Engineer: The target is the ribosomal silencing factor RsfS from Pseudomonadota: MNTDQITAAVVEAIEDIKGQDIVVLDVSAQSSLFERMVIASADSTRQTKAIAHNVQEKLKEAGIPDQGIEGLASGEWVLLDLGSVIVHVMQPAVRQYYNLEALWSAAADQRSRRQSEA
The starting antibody Fv, with heavy (HC) and light (LC) chains each numbered sequentially, is: VH: QVQLVQSGAEVKKPGSSVKVSCKASGGSSSHYEISWVRQAPGQGLEYLGEVIELVNHTNYNKKFKGRVTITADKSTSTAYMELSSLRSEDTAVYYCARGKAFISLDDDEREYWGQGTMVTVSS VL: DVVMTQSPLSLPVTLGQPASISCRSSQSLVYSSGTNYLNWFQQRPGQSPRRLIYKASNRESGVPDRFSGSGSGTDFTLKISRVEAEDVGVYYCMQTFYGPRTFGQGTKLEIK

Predicted structure:
């Protein structure tokens, strides 16, 4: 599977467990280690864990075993390393603090600001 | 057991830069963050920022915007804090800390601190 | 920036007696789930800081049970049930909900 196919499978697996506010960022210009970052939220730590497990299982079934998973025990922020795709499933407060998408999506922030000004 | 060892004391002139290292022994480099805090002589603690090594994600105190750069080198388990355009008020002990400051303590992991690095800025 | 205000700034205490340190945040630190993003640190003379309490009330591994944290929203308290000589130092609260993370001014605990 190429990076686009991995990303699509990740998004579907997150949606299966009702993950919220799913954002896909193309980070290939800023990173040589991975190409896509997928960020999602869940209402509870149990849902965060369930989402992360489903992503892990679905990608493993598709022949893409993860290279590592972190934060699974607490479920406040789970990071899943799929090589070219990094997945973050975060409680909203944690997501707000680190604000990963603003740092990696400066162009998206600029487009959003232009749209609201027009 | 995790140990954080920082580079030695530095004496710098105004307008120059300093780069302090923080080497961790033991442990994983995944979700953990390396935070940087400073303490001017006789003063309280001041937060500089953090880096999450796995994704090289940084967050800075806007007071230092443009002057502070925090990086991590996964291959050597070392984080760096560089402060540019030094002024006399930047004279302080600089500490690194490793832990899960915000997100969680879902493993048996504690927050660990380096021994501190004295940076003196004088002409 | 969120301002953290500690009280008192100087705390002389008799050995074996309780001590209490207040920390007030200029903004609420509670998330809707009830989690409070407030930590407490101790700095003994000549040493690096260490975390005592995280998320307002959780004791760090290896911290004696005479230390306890409480509070919610904007008002937080660190208590030492029976002060020992090794407790001398400066105590800081720190909020971790808003960027940048900010410390209180510190409370110097001394044995009188």
């Amino acid at each position: 599977m190429n990076t686009d196919q991995i990303t699509a499978a990740v998004v579907e697996a997150i949606e299966d467990i009702k993950g919220q506010d799913i954002v896909v960022l193309d980070v290939s210009a800023q990173s040589s280690l991975f190409e896509r970052m997928v960020i999602a939220s869940a209402d509870s730590t149990r849902q965060t864990k369930a989402i992360a497990h489903n992503v892990q299982e679905k990608l493993k079934e598709a022949g893409i075993p993860d290279q590592g998973i972190e934060g699974l025990a607490s479920g406040e922020w789970v990071l899943l390393d799929l090589g070219s795709v990094i997945v973050h499933v975060m409680q909203p407060a944690v997501r707000q603090y680190y604000n990963l998408e603003a740092l990696w999506s400066a162009a998206a922030d600029q487009r959003s600001r232009r749209q609201s000004e027009a | 057991q995790v140990q954080l060892v920082q580079s030695g004391a530095e004496v710098k002139k105004p307008g120059s830069s300093v780069k302090v290292s923080c080497k961790a022994s033991g442990g994983s480099s995944s979700h953990y963050e390396i935070s940087w805090v400073r303490q001017a002589p006789g003063q309280g603690l001041e937060y500089l920022g953090e880096v999450i090594e796995l994704v090289n994600h940084t967050n800075y105190n806007k007071k230092f915007k443009g002057r502070v750069t925090i990086t991590a080198d996964k291959s050597t388990s070392t984080a760096y804090m560089e402060l540019s355009s030094l002024r006399s008020e930047d004279t302080a002990v600089y500490y690194c800390a490793r832990g899960k400051a915000f997100i969680s303590l879902d493993d048996d992991e504690r927050e660990y601190w380096g021994q501190g690095t004295m940076v003196t800025v004088s002409s | 920036d969120v301002v953290m205000t500690q009280s008192p700034l100087s705390l002389p205490v008799t050995l074996g007696q309780p001590a209490s340190i207040s920390c007030r945040s200029s903004q609420s630190l509670v998330y809707s789930s009830g989690t409070n993003y407030l930590n407490w640190f101790q700095q003994r003379p000549g040493q690096s800081p260490r975390r005592l309490i995280y998320k307002a009330s959780n004791r760090e591994s290896g911290v004696p049970d005479r230390f306890s944290g409480s509070g919610s929203g904007t008002d937080f308290t660190l208590k030492i049930s029976r002060v020992e000589a090794e407790d001398v130092g400066v105590y800081y609260c720190m909020q971790t909900f808003y960027g940048p993370r900010t410390f209180g001014q510190g409370t110097k605990l001394e044995i009188k």

Analyst: All structures and outcomes here are predicted by a model rather than measured.

Engineer: What does LC Tyr37Arg do?

Analyst: It is predicted to impair binding, so the starting design remains the parent. Neither version can be placed reliably on RsfS, leaving no contacts to explain this CDR-L1 result.

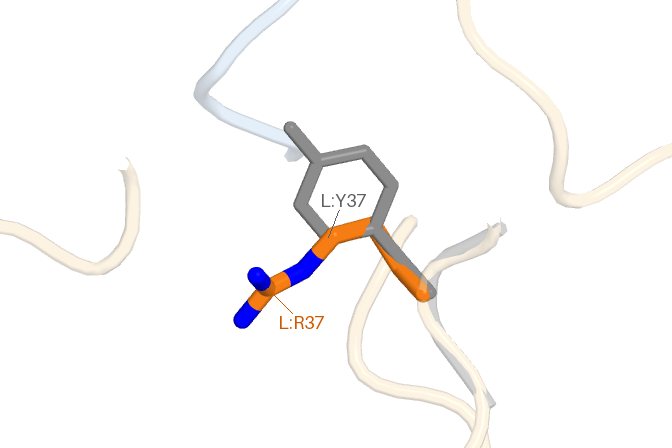
LC Tyr37Arg, with the old side chain gray and the new orange; target residues, blue elsewhere, are too distant to appear. Here and below, any dashes link polar atoms that lie close in one sampled model; the text follows the consensus of the predictions, so the two can differ.

Engineer: And HC Phe102Pro?

Analyst: Predicted affinity increases, and this mutant becomes the parent. The antibody now has a well-defined placement, with the proline against target Trp77, Val94 and Tyr98 and its backbone hydrogen-bonded to target Ser74. Proline may stiffen CDR-H3 in a shape that fits this hydrophobic patch.

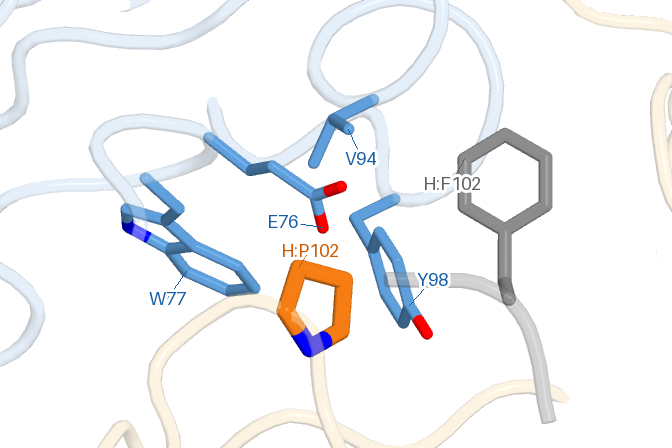
HC Phe102Pro beside target Glu76, Trp77, Val94 and Tyr98.

Engineer: What about HC Pro102His?

Analyst: That is expected to hurt, so proline stays. The placement becomes uncertain again. Like phenylalanine, histidine is larger than proline and leaves the backbone freer, suggesting that this site favors compactness or rigidity.

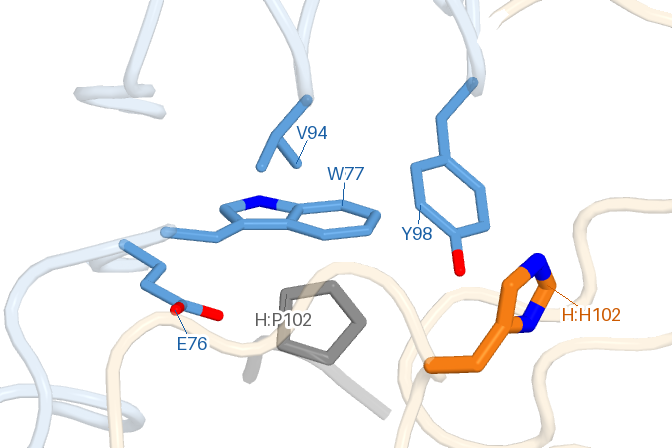
HC Pro102His overlaid on the parent complex, near target Trp77, Val94 and Tyr98.

Engineer: How does HC Leu105Asp fare?

Analyst: It is predicted to improve binding greatly and is carried forward. The CDR-H3 leucine rested against target Glu70, whereas aspartate hydrogen-bonds to the backbone of the target loop at Gly71, Leu72 and Ala73. Those bonds apparently outweigh the like charge of nearby Glu70. Elsewhere, HC Asn59 gains a hydrogen bond to target Tyr97, and HC Ile103 loses contact with target Glu70.

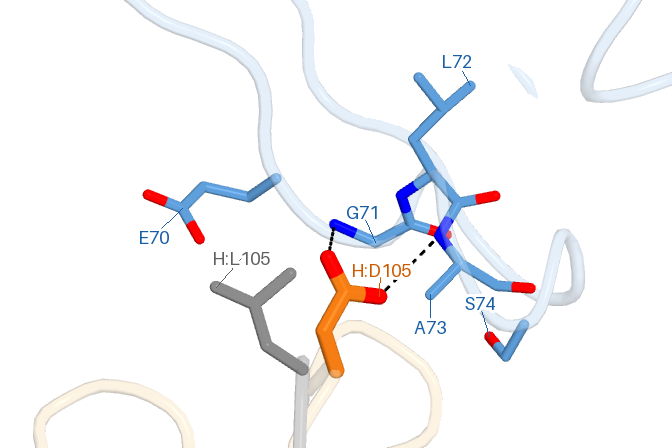
HC Leu105Asp beside target Glu70 through Ser74.

Engineer: What happens with LC Phe97Asp?

Analyst: The mutant is inferior by the score and is dropped. This CDR-L3 position trades packing against target Ala93 for a backbone hydrogen bond to target Gln96, which LC Tyr31 now also engages. The new contacts seemingly fail to repay the lost nonpolar one.

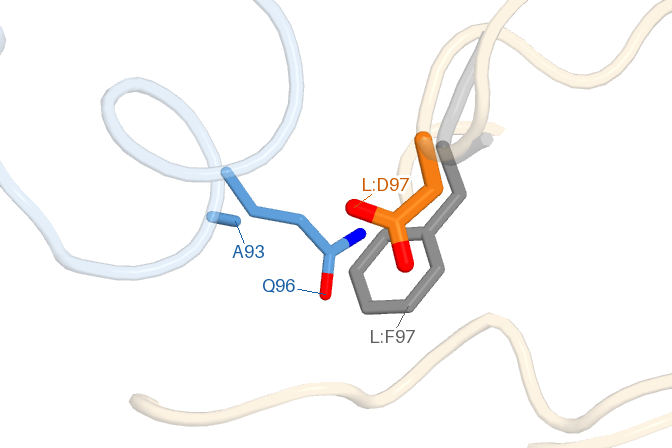
LC Phe97Asp with target Ala93 and Gln96.

Engineer: And HC Leu54Phe together with HC Asp105Thr?

Analyst: Predicted affinity decreases, so neither is kept. HC position 54, in CDR-H2, touches target Glu70 either way. Threonine lies against target Gly71 without aspartate's hydrogen bonds, and the HC Asn59 bond disappears too. Losing the loop bonds is a plausible cause, but the pair does not isolate it.

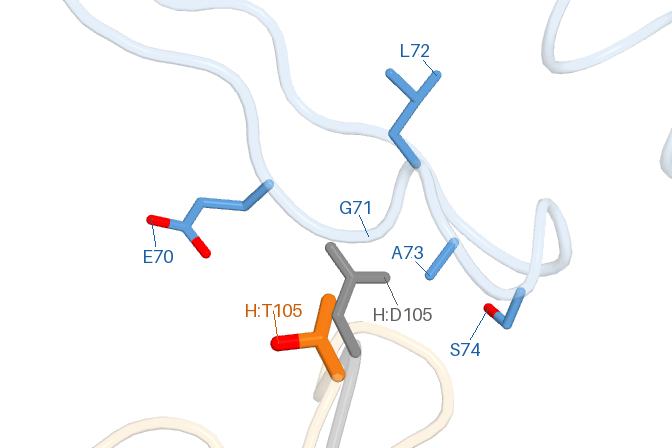
HC Asp105Thr beside target Glu70 through Ser74.

Engineer: What does HC Asn56Phe do?

Analyst: Predicted binding is essentially unchanged, and the parent stands. Asparagine in CDR-H2 only grazes target Leu103, while phenylalanine rests on target Trp104. An added aromatic contact need not bring a net gain.

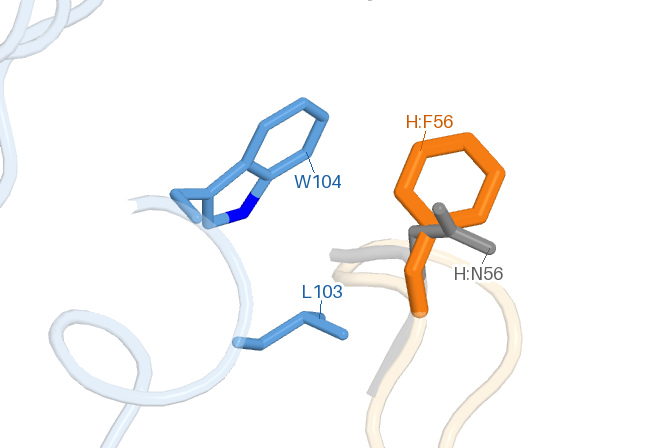
HC Asn56Phe near target Leu103 and Trp104.

Engineer: How about HC Asp105Glu?

Analyst: It is predicted to impair binding, so aspartate stays. Glutamate keeps the bonds to the target loop, but it now presses against target Glu70, as does HC Ile103. The longer side chain may make the neighboring negative charge harder to tolerate.

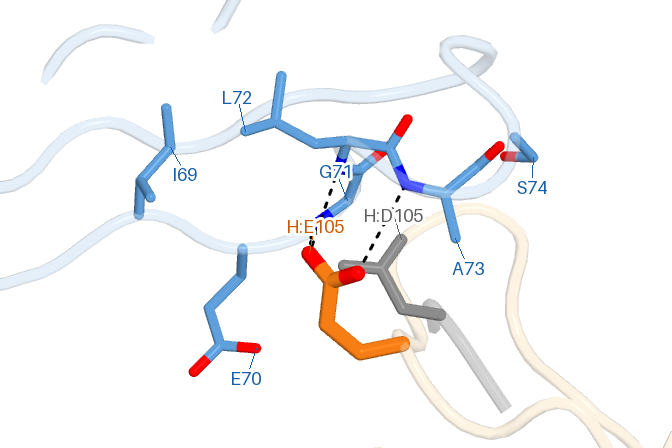
HC Asp105Glu beside target Ile69 through Ser74.

Engineer: And LC Tyr31Arg?

Analyst: This substitution is expected to hurt and is set aside. The CDR-L1 tyrosine covers Pro92 and Ala93 on a target helix. Arginine keeps only Pro92, although LC Tyr98 gains contact with target Gln96. A long, charged side chain may suit this small nonpolar surface poorly.

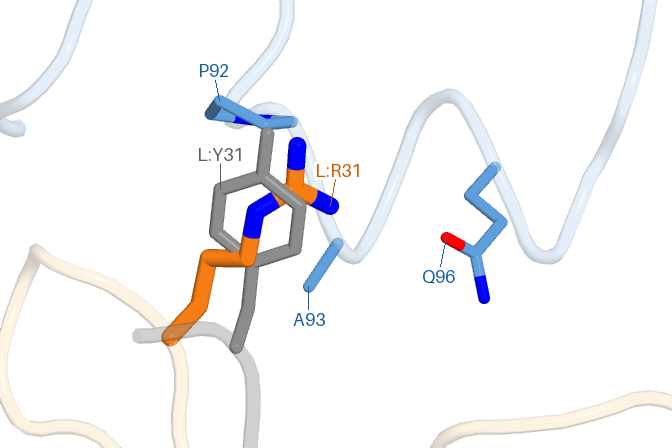
LC Tyr31Arg with target Pro92, Ala93 and Gln96.

Engineer: What about HC Glu33Ala with LC Tyr31Ser?

Analyst: By the score, the pair is inferior to the parent, which stays. Alanine removes the CDR-H1 hydrogen bond to target Tyr98, and serine merely brushes target Ala93. Bonds from HC Asn59 to target Tyr97 and from LC Arg101 to target Tyr98 also vanish. This mutant alone cannot apportion the blame.

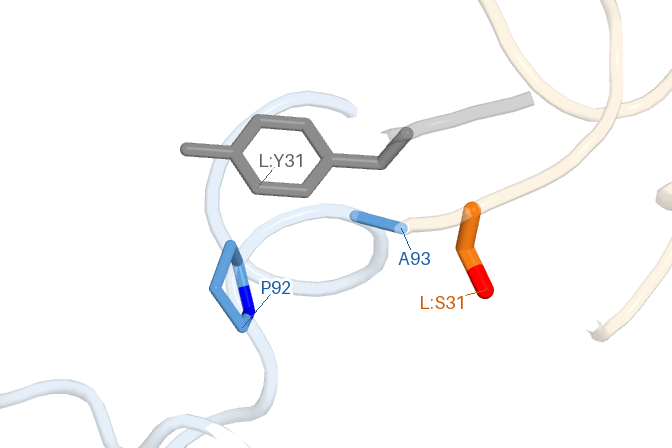
LC Tyr31Ser near target Pro92 and Ala93.

Engineer: How does LC Arg101Val fare?

Analyst: Predicted affinity decreases sharply, so arginine is retained. From CDR-L3, it hydrogen-bonds to target Tyr97 and Tyr98 while lying against Tyr97. Valine preserves only the packing, and the HC Asn59 bond is lost as well. Nonpolar contact alone appears insufficient here.

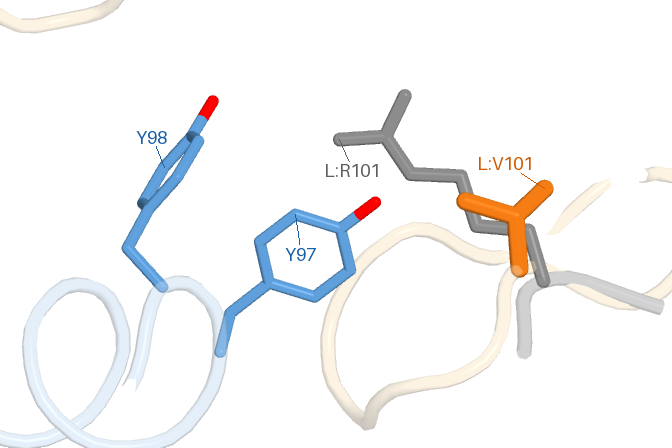
LC Arg101Val facing target Tyr97 and Tyr98.

Engineer: And LC Arg101Glu?

Analyst: It is expected to hurt badly and is also dropped. Glutamate still touches and hydrogen-bonds to target Tyr97, but the bond to target Tyr98 goes, along with the HC Asn59 bond. Reaching both tyrosines probably matters. So might positive charge, since HC Glu33 and HC Glu50 already bring acidic groups to this pair.

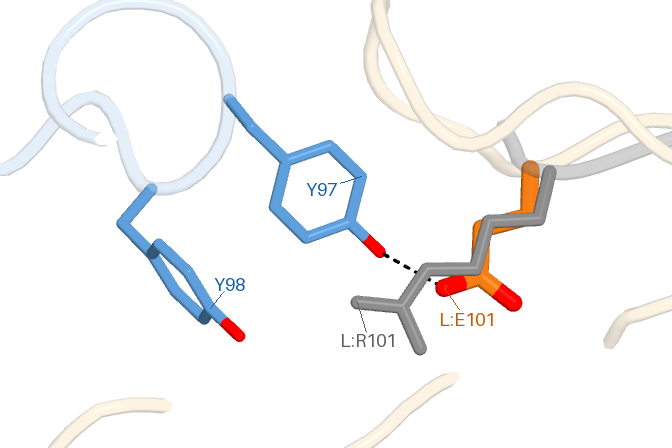
LC Arg101Glu facing target Tyr97 and Tyr98.

Engineer: What happens with HC Glu50Trp?

Analyst: The mutant is far inferior by the score, and the parent stands. The CDR-H2 glutamate lies against target Tyr97 and hydrogen-bonds to it. With tryptophan, no dependable placement emerges. Its bulky ring cannot accept that bond and may crowd the site.

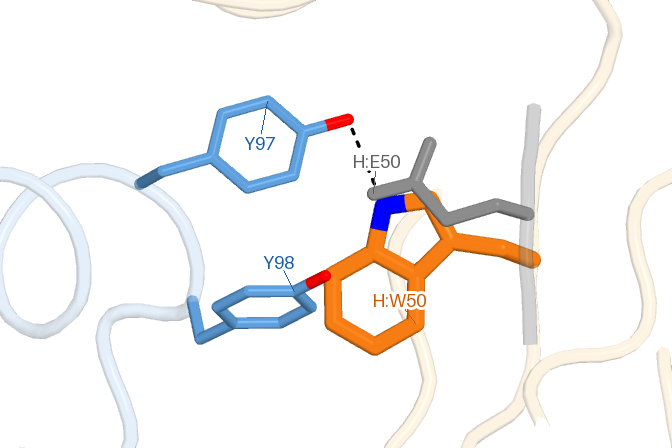
HC Glu50Trp with target Tyr97 and Tyr98.

Engineer: What about HC His31Ser with HC His57Tyr?

Analyst: Together they are predicted to improve binding, and both enter the parent. Serine in CDR-H1 gives up histidine's hydrogen bond and packing with target Glu70. Tyrosine in CDR-H2 lies against target Tyr98, as histidine did. HC Ile52 gains contact with target Trp77, while the HC Asn59 bond is lost, so that bond seems dispensable. Better packing around the target's aromatics could explain the gain, but neither substitution can be credited alone.

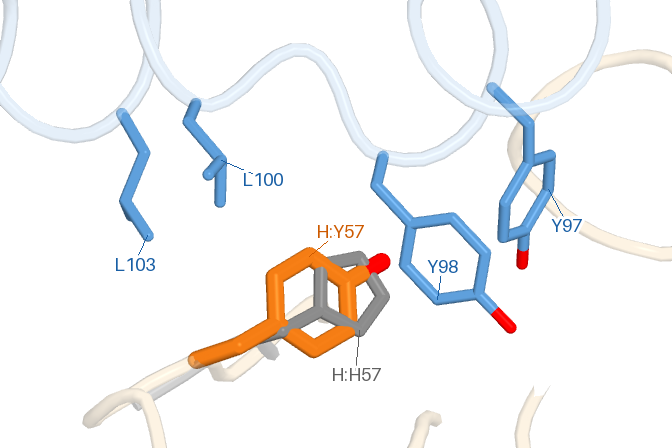
HC His57Tyr among target Tyr97, Tyr98, Leu100 and Leu103.

Engineer: And LC Tyr31Ser by itself?

Analyst: Predicted affinity stays about level, so the parent keeps tyrosine. Serine loses target Pro92 and only skims Ala93, while HC Ile103 picks up target Glu70. The ring therefore seems optional. That points to HC Glu33Ala as the likelier liability in the earlier pair, although the parent has since changed.

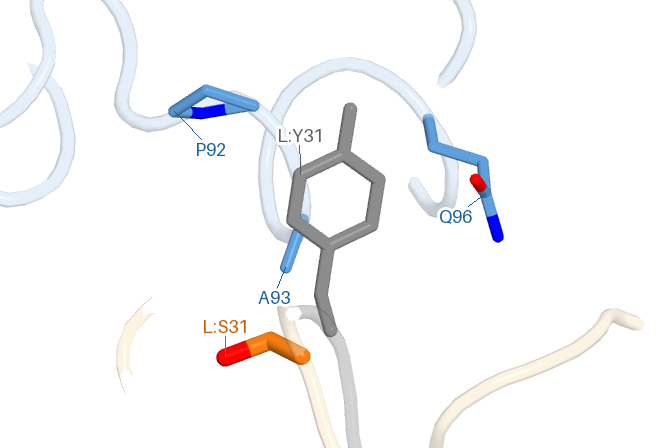
LC Tyr31Ser with target Pro92, Ala93 and Gln96.

Engineer: Which design ranks highest overall?

Analyst: The one carrying HC His31Ser, His57Tyr, Phe102Pro and Leu105Asp, which is far superior to the start by the score: VH: QVQLVQSGAEVKKPGSSVKVSCKASGGSSSSYEISWVRQAPGQGLEYLGEVIELVNYTNYNKKFKGRVTITADKSTSTAYMELSSLRSEDTAVYYCARGKAPISDDDDEREYWGQGTMVTVSS VL: DVVMTQSPLSLPVTLGQPASISCRSSQSLVYSSGTNYLNWFQQRPGQSPRRLIYKASNRESGVPDRFSGSGSGTDFTLKISRVEAEDVGVYYCMQTFYGPRTFGQGTKLEIK

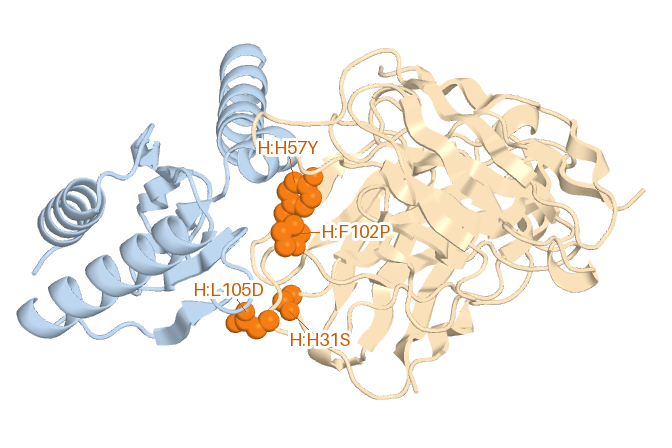
The final complex, with the target pale blue, the binder pale orange and side chains that differ from the start as orange spheres.

Engineer: What does this target want from a binder?

Analyst: The predictions favor hydrogen-bonding partners for target Tyr97 and Tyr98: LC Arg101, HC Glu50 and probably HC Glu33. In CDR-H3, they favor compact, rigid HC Pro102 against the patch around target Trp77, and short HC Asp105 bonding to the target backbone from Gly71 to Ala73. In the final model, HC Ile52, Val55 and Ile103 also surround target Trp77, and LC Lys55 forms a salt bridge with target Glu76, though no mutant tests these.

HC Ser31 and Tyr57 are favored as a pair, while HC position 56 and LC position 31 allow some latitude. The predictions argue against aromatic rings at HC positions 50 and 102, a longer acid at HC 105, arginine at LC 31 or 37, aspartate at LC 97, and giving up LC Arg101's reach to both target tyrosines.